Scientist: The target is bacterial SsrA-binding protein: MEIKNKKANFDYYIEETLECGIELKGTEIKSLRKGSGDLKDTFCLIRKNEVYLVNMYIARYEEGNQFNHQERRTRKLLLHKNEIKKLKEKIEREGYSLVPLKAYLVNNKVKVLIGVGKGKKLYDKRQTIKERDLKRENAILK

The starting minibinder is: EEFDTDEFIKLAAKLFEEILEYAGEEAAMHFIYFLQRYVDKFKSEEELIRAVKEMFEEYKKNQ

Computed backbone of the complex, before any changes:
Amino acid sequence: MEIKNKKANFDYYIEETLECGIELKGTEIKSLRKGSGDLKDTFCLIRKNEVYLVNMYIARYEEGNQFNHQERRTRKLLLHKNEIKKLKEKIEREGYSLVPLKAYLVNNKVKVLIGVGKGKKLYDKRQTIKERDLKRENAILK
Amino acid sequence: EEFDTDEFIKLAAKLFEEILEYAGEEAAMHFIYFLQRYVDKFKSEEELIRAVKEMFEEYKKNQ
Repeated sequence: MEIKNKKANFDYYIEETLECGIELKGTEIKSLRKGSGDLKDTFCLIRKNEVYLVNMYIARYEEGNQFNHQERRTRKLLLHKNEIKKLKEKIEREGYSLVPLKAYLVNNKVKVLIGVGKGKKLYDKRQTIKERDLKRENAILK
Repeated sequence: EEFDTDEFIKLAAKLFEEILEYAGEEAAMHFIYFLQRYVDKFKSEEELIRAVKEMFEEYKKNQ
């Protein structure tokens, strides 16, 4: 079983990768073993020293009971504290992003590969200028 | 001033979906990673979310 984020390597120069665990419900594991997942429109978010995988689709398990999962619920990625600190430092650089690359099985456990990458195409220059102005204003507030 | 984790992520996911629908995945990822990068730089997370929403509204006006 391997579920790839098809667009990641087309949209980003990936500088490095990190293999993470992921907190899953039993019904989610069963669905993923059947290949019933999708990383389209999935992103990572770091908050309070935890990394979250947001919007990943995992189909409901047809034979699941009332404890079946919500398909796009937020899931926590399992990383060491020092790894999370390093990721935060790397994505603070302008143009760098934390990108989910794939989900797969290692020794019967689900893993998620995430990448630190730089976008190949500059996002709208008008937004870049606005971001700089906003950053300056809020630095004063803080 | 601070959202709990579920609230913050739900707000981020809503923003992502709105921007994705209007401007596509690349734009949506840009706004999400701006949100992530600046969470420590704003007085509050509520202000950060508001700032991202304002950036998106301005983006719409310039299209």

Where do they meet?

Colleague: Binder helices 1 and 2 cover the target's strand residues Phe43, Leu45, Arg47 and Tyr52, and helix 2 also reaches target Glu131 and Leu134. Every structure here is computed, as is every gain, loss or tie. Each step modifies the best design so far, the reference.

Scientist: Would the F31K and K43Q variant be predicted to outcompete the reference?

Colleague: No, plausibly it would lose. In helix 2, Phe31 rests on target Gln127, whereas lysine forms salt bridges with Asp133 and Glu137. The binder's loop residue 43 loses a marginal contact. The binder shifts, and Thr5 loses its hydrogen bond to target Arg47, which may offset the new charge pairs.

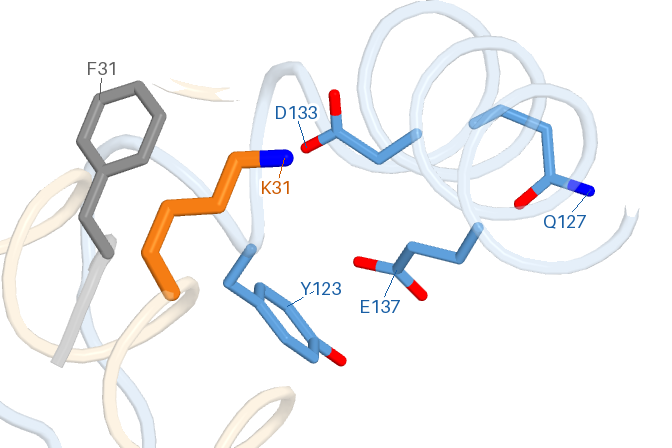
F31K near target Gln127, Asp133 and Glu137, with the old side chain gray, the new orange and target residues blue. Throughout, dashed lines are the polar contacts of just the one model drawn; the discussion ignores those that don't recur across predictions.

Scientist: Is predicted binding gained or reduced with I32R and R37M?

Colleague: Reduced. Both lie in helix 2. Arg32 keeps isoleucine's contact with target Phe43 and adds hydrogen bonds to Tyr12 and the Thr42 backbone. But uncharged Met37 cannot keep arginine's salt bridge to target Glu131, and the binder moves. Either replacement could be responsible.

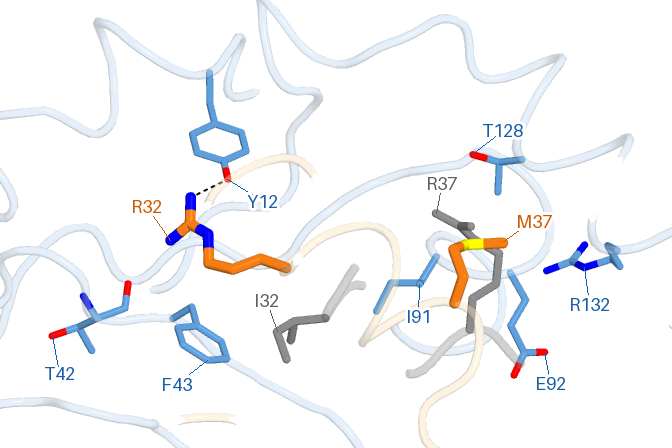
I32R and R37M with target Tyr12, Thr42, Phe43, Ile91 and Glu92.

Scientist: With T5I, A27L, F31V and Y38N, is modelled binding tightened or loosened?

Colleague: Loosened, by the look of it. Ile5, in helix 1, lies against target Arg47, Lys48 and Tyr52 but lacks threonine's hydrogen-bonding hydroxyl. In helix 2, the smaller Val31 and Asn38 give up contacts with target Gln127, Glu131 and Lys135, while position 27 stays unengaged. Those losses may add up.

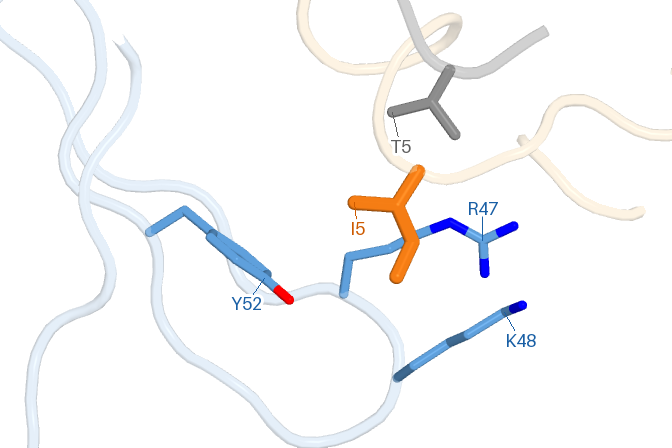
T5I near target Arg47, Lys48 and Tyr52, with the old binder laid onto the new pose.

Scientist: Rank A12H with E26S against the reference: which is predicted to bind more strongly?

Colleague: The reference, by far. Ala12 in helix 1 grazes target Phe43 and Leu45, and Glu26 in helix 2 grazes Lys121 and Tyr123. Histidine might crowd the strands, but the variant cannot be placed reliably, so that is a guess.

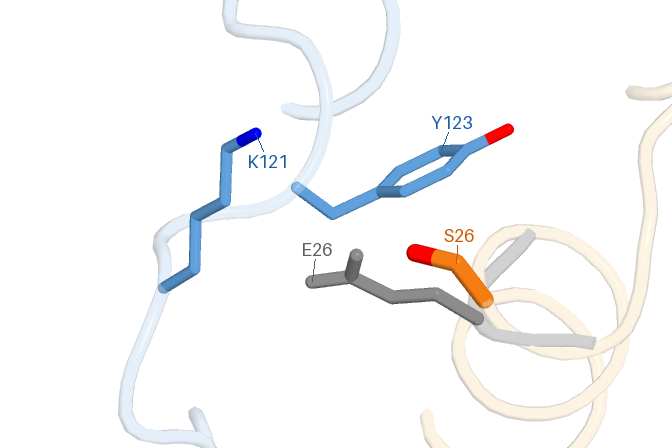
E26S near target Lys121 and Tyr123, with the variant laid onto the earlier design's pose.

Scientist: Tighter or looser predicted binding after E45N?

Colleague: Neither, really. Glu45 in helix 3 pairs with target Arg47, and neutral asparagine lets go. The binder resettles with Met29 against target Asp11 and Tyr12, so that salt bridge seems dispensable.

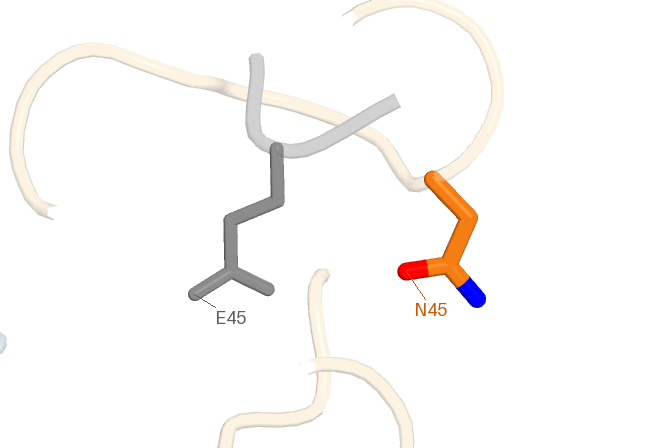
E45N, with the old binder laid onto the new pose and no target residue close enough to draw.

Scientist: Can you tell me how computed binding shifts, if at all, with Y59K?

Colleague: It doesn't shift. Tyr59 in helix 3 only brushes target Asp124, and lysine finds no lasting partner. The pose changes, but this position appears peripheral. The starting design remains the reference.

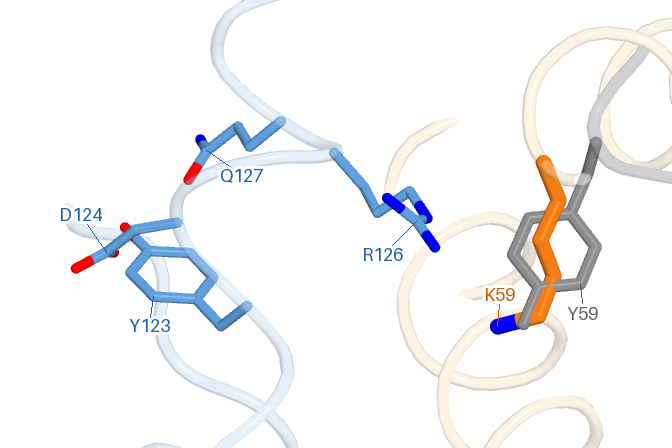
Y59K near target Tyr123, Asp124, Arg126 and Gln127.

Scientist: Would the I9L variant be expected to outcompete it?

Colleague: Yes, plausibly it would, and it becomes the reference. In helix 1, isoleucine contacts target Tyr52, Val54 and Thr74, while leucine contacts Arg47 and Tyr52. The binder shifts, losing hydrogen bonds to Arg47, while its Glu26 and Asp40 form salt bridges with target Lys121 and Lys88. Leucine is similarly hydrophobic but branches farther from the backbone, which may permit a better seating.

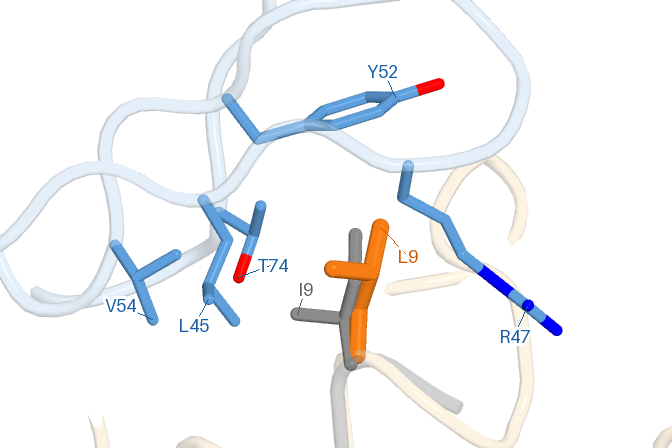
I9L among target Leu45, Arg47, Tyr52, Val54 and Thr74.

Scientist: Is predicted binding gained or reduced with I32V, V39A, Y59W and N62L?

Colleague: Gained, and all four carry forward. In helix 2, the smaller Val32 keeps target Phe43 but releases Leu45. Ala39 trades valine's packing on target Arg47 for a backbone hydrogen bond to it. Trp59 and Leu62 have no stable target contacts. Binder Phe3 and Thr5 regain hydrogen bonds to Arg47, and Glu2 pairs with target Lys48. Smaller side chains may let the helix settle, though no replacement can be credited alone.

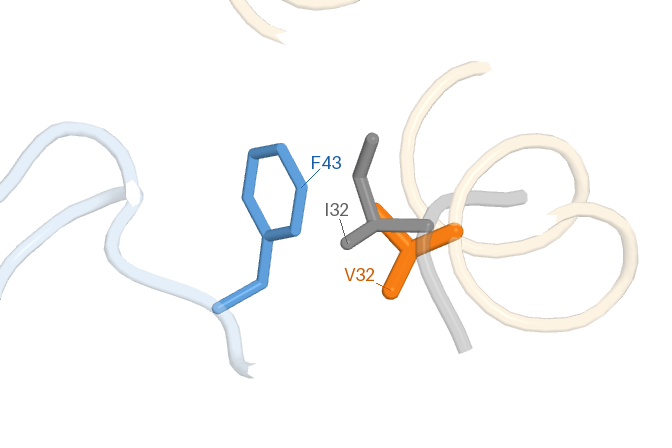
I32V beside target Phe43, with the old binder laid onto the new pose.

Scientist: With A13K and Y33S, is modelled binding tightened or loosened?

Colleague: Seemingly neither. Ala13 in helix 1 barely reaches target Val54, while the longer lysine lies along Val54 and Asn55 and bonds to the Arg72 backbone. In helix 2, serine forfeits Tyr33's packing on target Gly95 and Tyr96 and its hydrogen bond to the Gly95 backbone. These changes might cancel, or both might matter little.

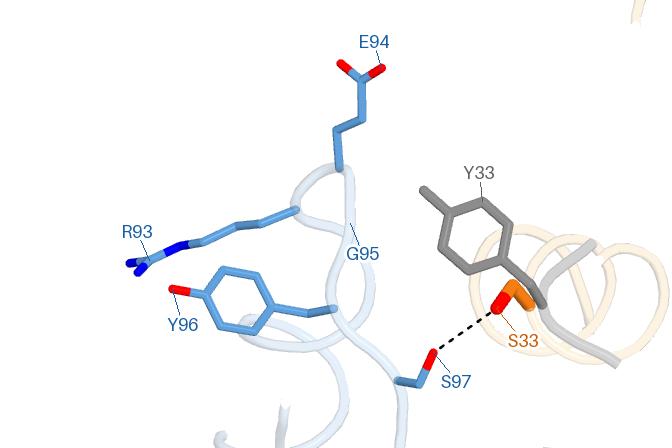
Y33S beside the target stretch from Arg93 to Ser97.

Scientist: Rank R37K against the reference: which is predicted to bind more strongly?

Colleague: Neither; they look equivalent. Arg37 in helix 2 now hydrogen-bonds to the backbone of target Glu92 and Arg93, and lysine does so with Ile91, Arg93 and Tyr96. Either long, positive donor seems to suit the carbonyls at this target helix's end.

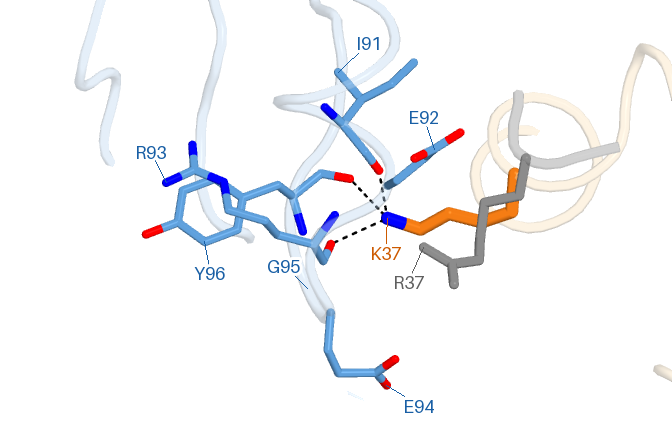
R37K beside the target stretch from Ile91 to Tyr96.

Scientist: Tighter or looser predicted binding after A13K alone?

Colleague: Neither, really. Lysine again outreaches alanine, contacting target Val54, Asn55 and Arg72, but binder Thr5 and Glu17 lose hydrogen bonds to target Arg47 and Asn55. Since A13K ties with or without Y33S, Tyr33 probably contributes little.

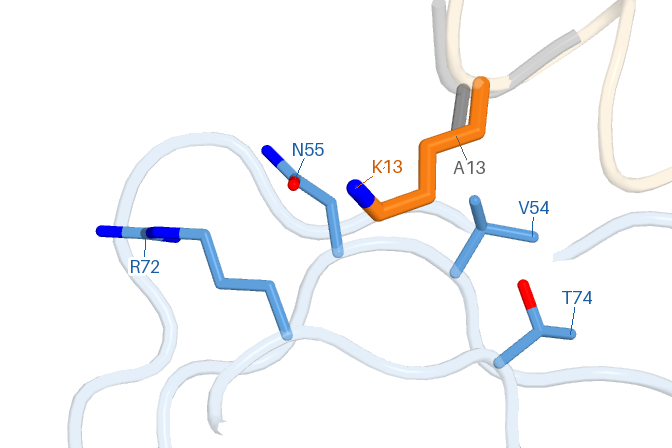
A13K near target Val54, Asn55, Arg72 and Thr74.

Scientist: How does computed binding shift, if at all, with M29K and V52T?

Colleague: It shifts upward, and both join the reference. Met29 in helix 2 rests on target Asp11 and Tyr12. Lysine keeps the Asp11 contact and adds a salt bridge, while binder Glu25 moves from near Asp11 to near another acid, target Asp41. Position 52 in helix 3 stays off the interface. The charge pair is the likelier cause, though it isn't tested separately.

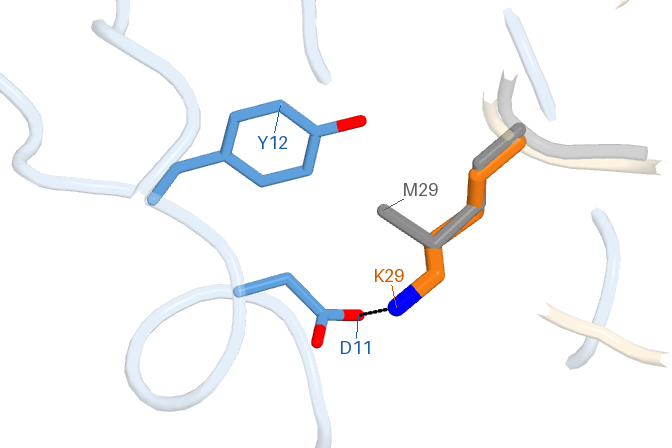
M29K beside target Asp11 and Tyr12.

Scientist: Would the E26D variant be predicted to outcompete the reference?

Colleague: Plausibly not; they look evenly matched. Glu26 in helix 2 lies against target Lys121, and the shorter aspartate forms a salt bridge with it. Both offer a negative charge, which may be all this spot needs.

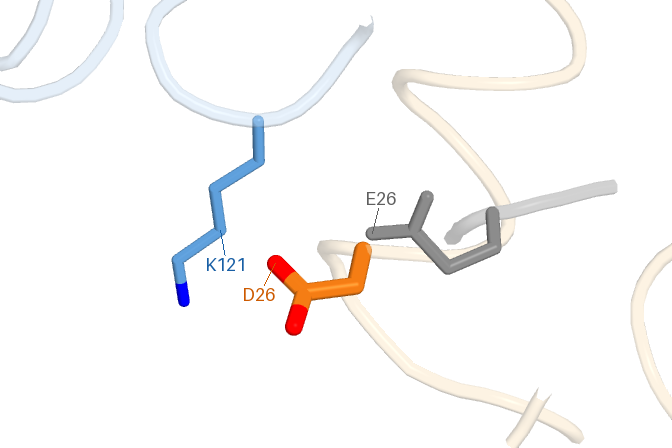
E26D beside target Lys121.

Scientist: Is predicted binding gained or reduced with E2R and F8S?

Colleague: Greatly reduced. Reversing the charge in the binder's opening loop removes Glu2's salt bridge to target Lys48. In helix 1, Phe8 covers target Leu45 and Arg47, while little serine scarcely reaches Arg47. The binder shifts, and either loss could explain the drop.

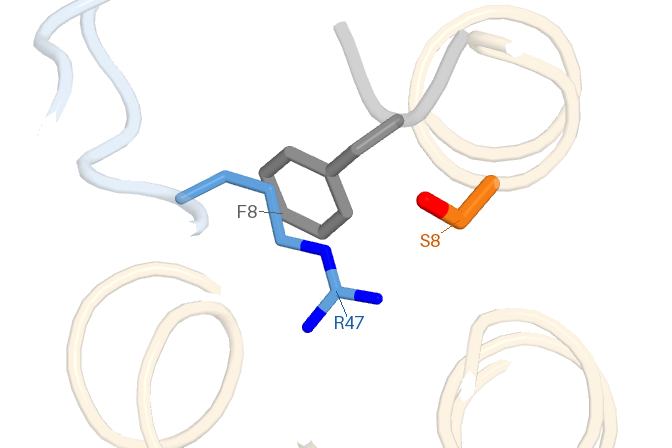
F8S near target Arg47, with the old binder laid onto the new pose.

Scientist: With T5S, L9N, F16L and E17Q, is modelled binding tightened or loosened?

Colleague: Much loosened, by the look of it. All lie in helix 1. Ser5 keeps a backbone hydrogen bond with target Arg47 but loses threonine's packing there and on Tyr52. Polar Asn9 keeps target Thr74 but also leaves Tyr52. Leu16 preserves phenylalanine's contacts with target Asp41 and Phe43, and Gln17 loses glutamate's hydrogen bond to Asn55. Uncovering Tyr52 is a plausible cause.

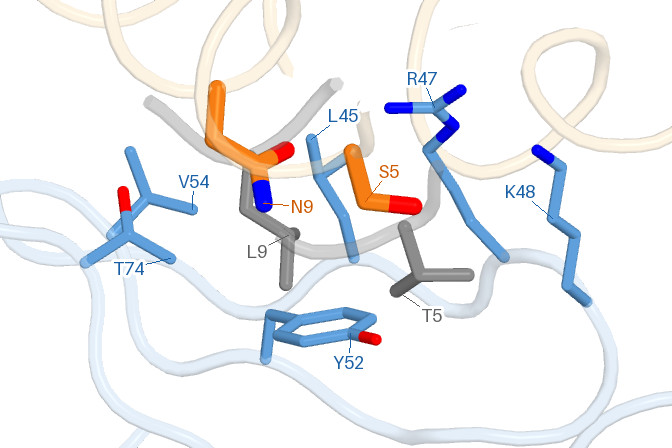
L9N and T5S near target Arg47, Tyr52 and Thr74, with the old binder laid onto the new pose.

Scientist: Rank D4W, T5D, A13L and K29R together against the reference: which is predicted to bind more strongly?

Colleague: The reference, by a wide margin. Loop position 4 only skims target Arg47 either way. Asp5 forms salt bridges with target Arg47 and Lys48 but leaves Tyr52, and Leu13 gains packing on Val54 and Asn55. Arg29 keeps the bridge to target Asp11 but approaches positive Lys7. As the binder shifts, Phe3 loses its backbone hydrogen bonds and Phe8 leaves target Leu45, perhaps outweighing the additions.

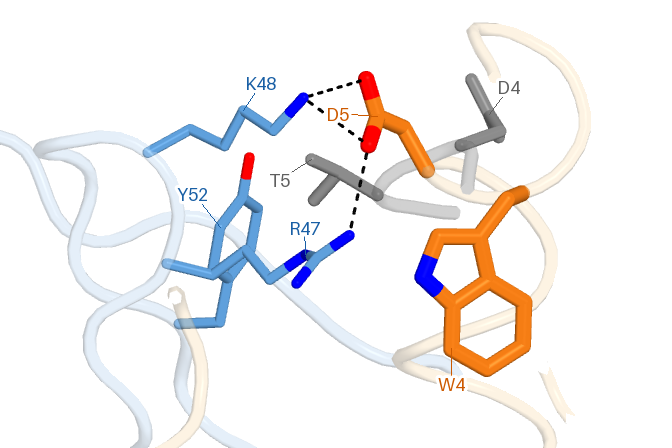
T5D and D4W near target Arg47, Lys48 and Tyr52.

Scientist: Which design comes out best?

Colleague: The one carrying I9L, M29K, I32V, V39A, V52T, Y59W and N62L. It is predicted to bind far better than the start, with a confidently modelled interface: EEFDTDEFLKLAAKLFEEILEYAGEEAAKHFVYFLQRYADKFKSEEELIRATKEMFEEWKKLQ

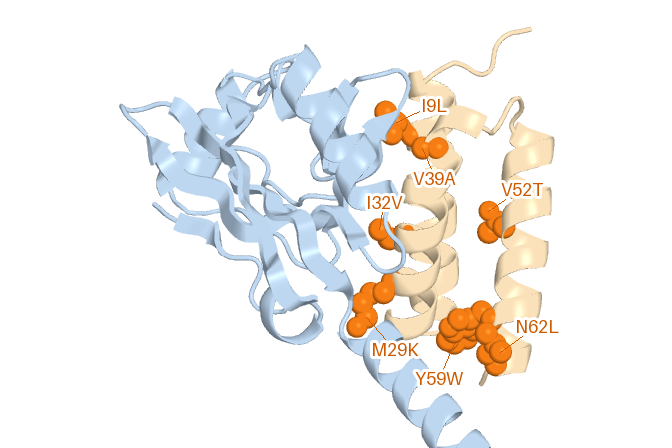
The final complex, with the target pale blue, the binder pale orange and side chains differing from the start as orange spheres.

Scientist: So what does this target want?

Colleague: The predictions favor hydrophobic cover over its Phe43, Leu45 and Tyr52, supplied by binder Phe8, Leu9, Phe16, Val32 and Leu35. Target Arg47 is a hub, hydrogen-bonded by binder Thr5 and the backbones of Phe3 and Ala39. Around that core, they favor acids at binder positions 2, 26 and 40 facing target lysines, lysine at 29 facing target Asp11, and arginine or lysine at 37 facing backbone carbonyls.

They argue against small or polar residues at binder positions 8 and 9, a positive charge at 2, and possibly bulk at 12, though all those warnings come from combined replacements. Extra contacts at the rim appear to offer little, especially when they disturb the hold on the target's strands.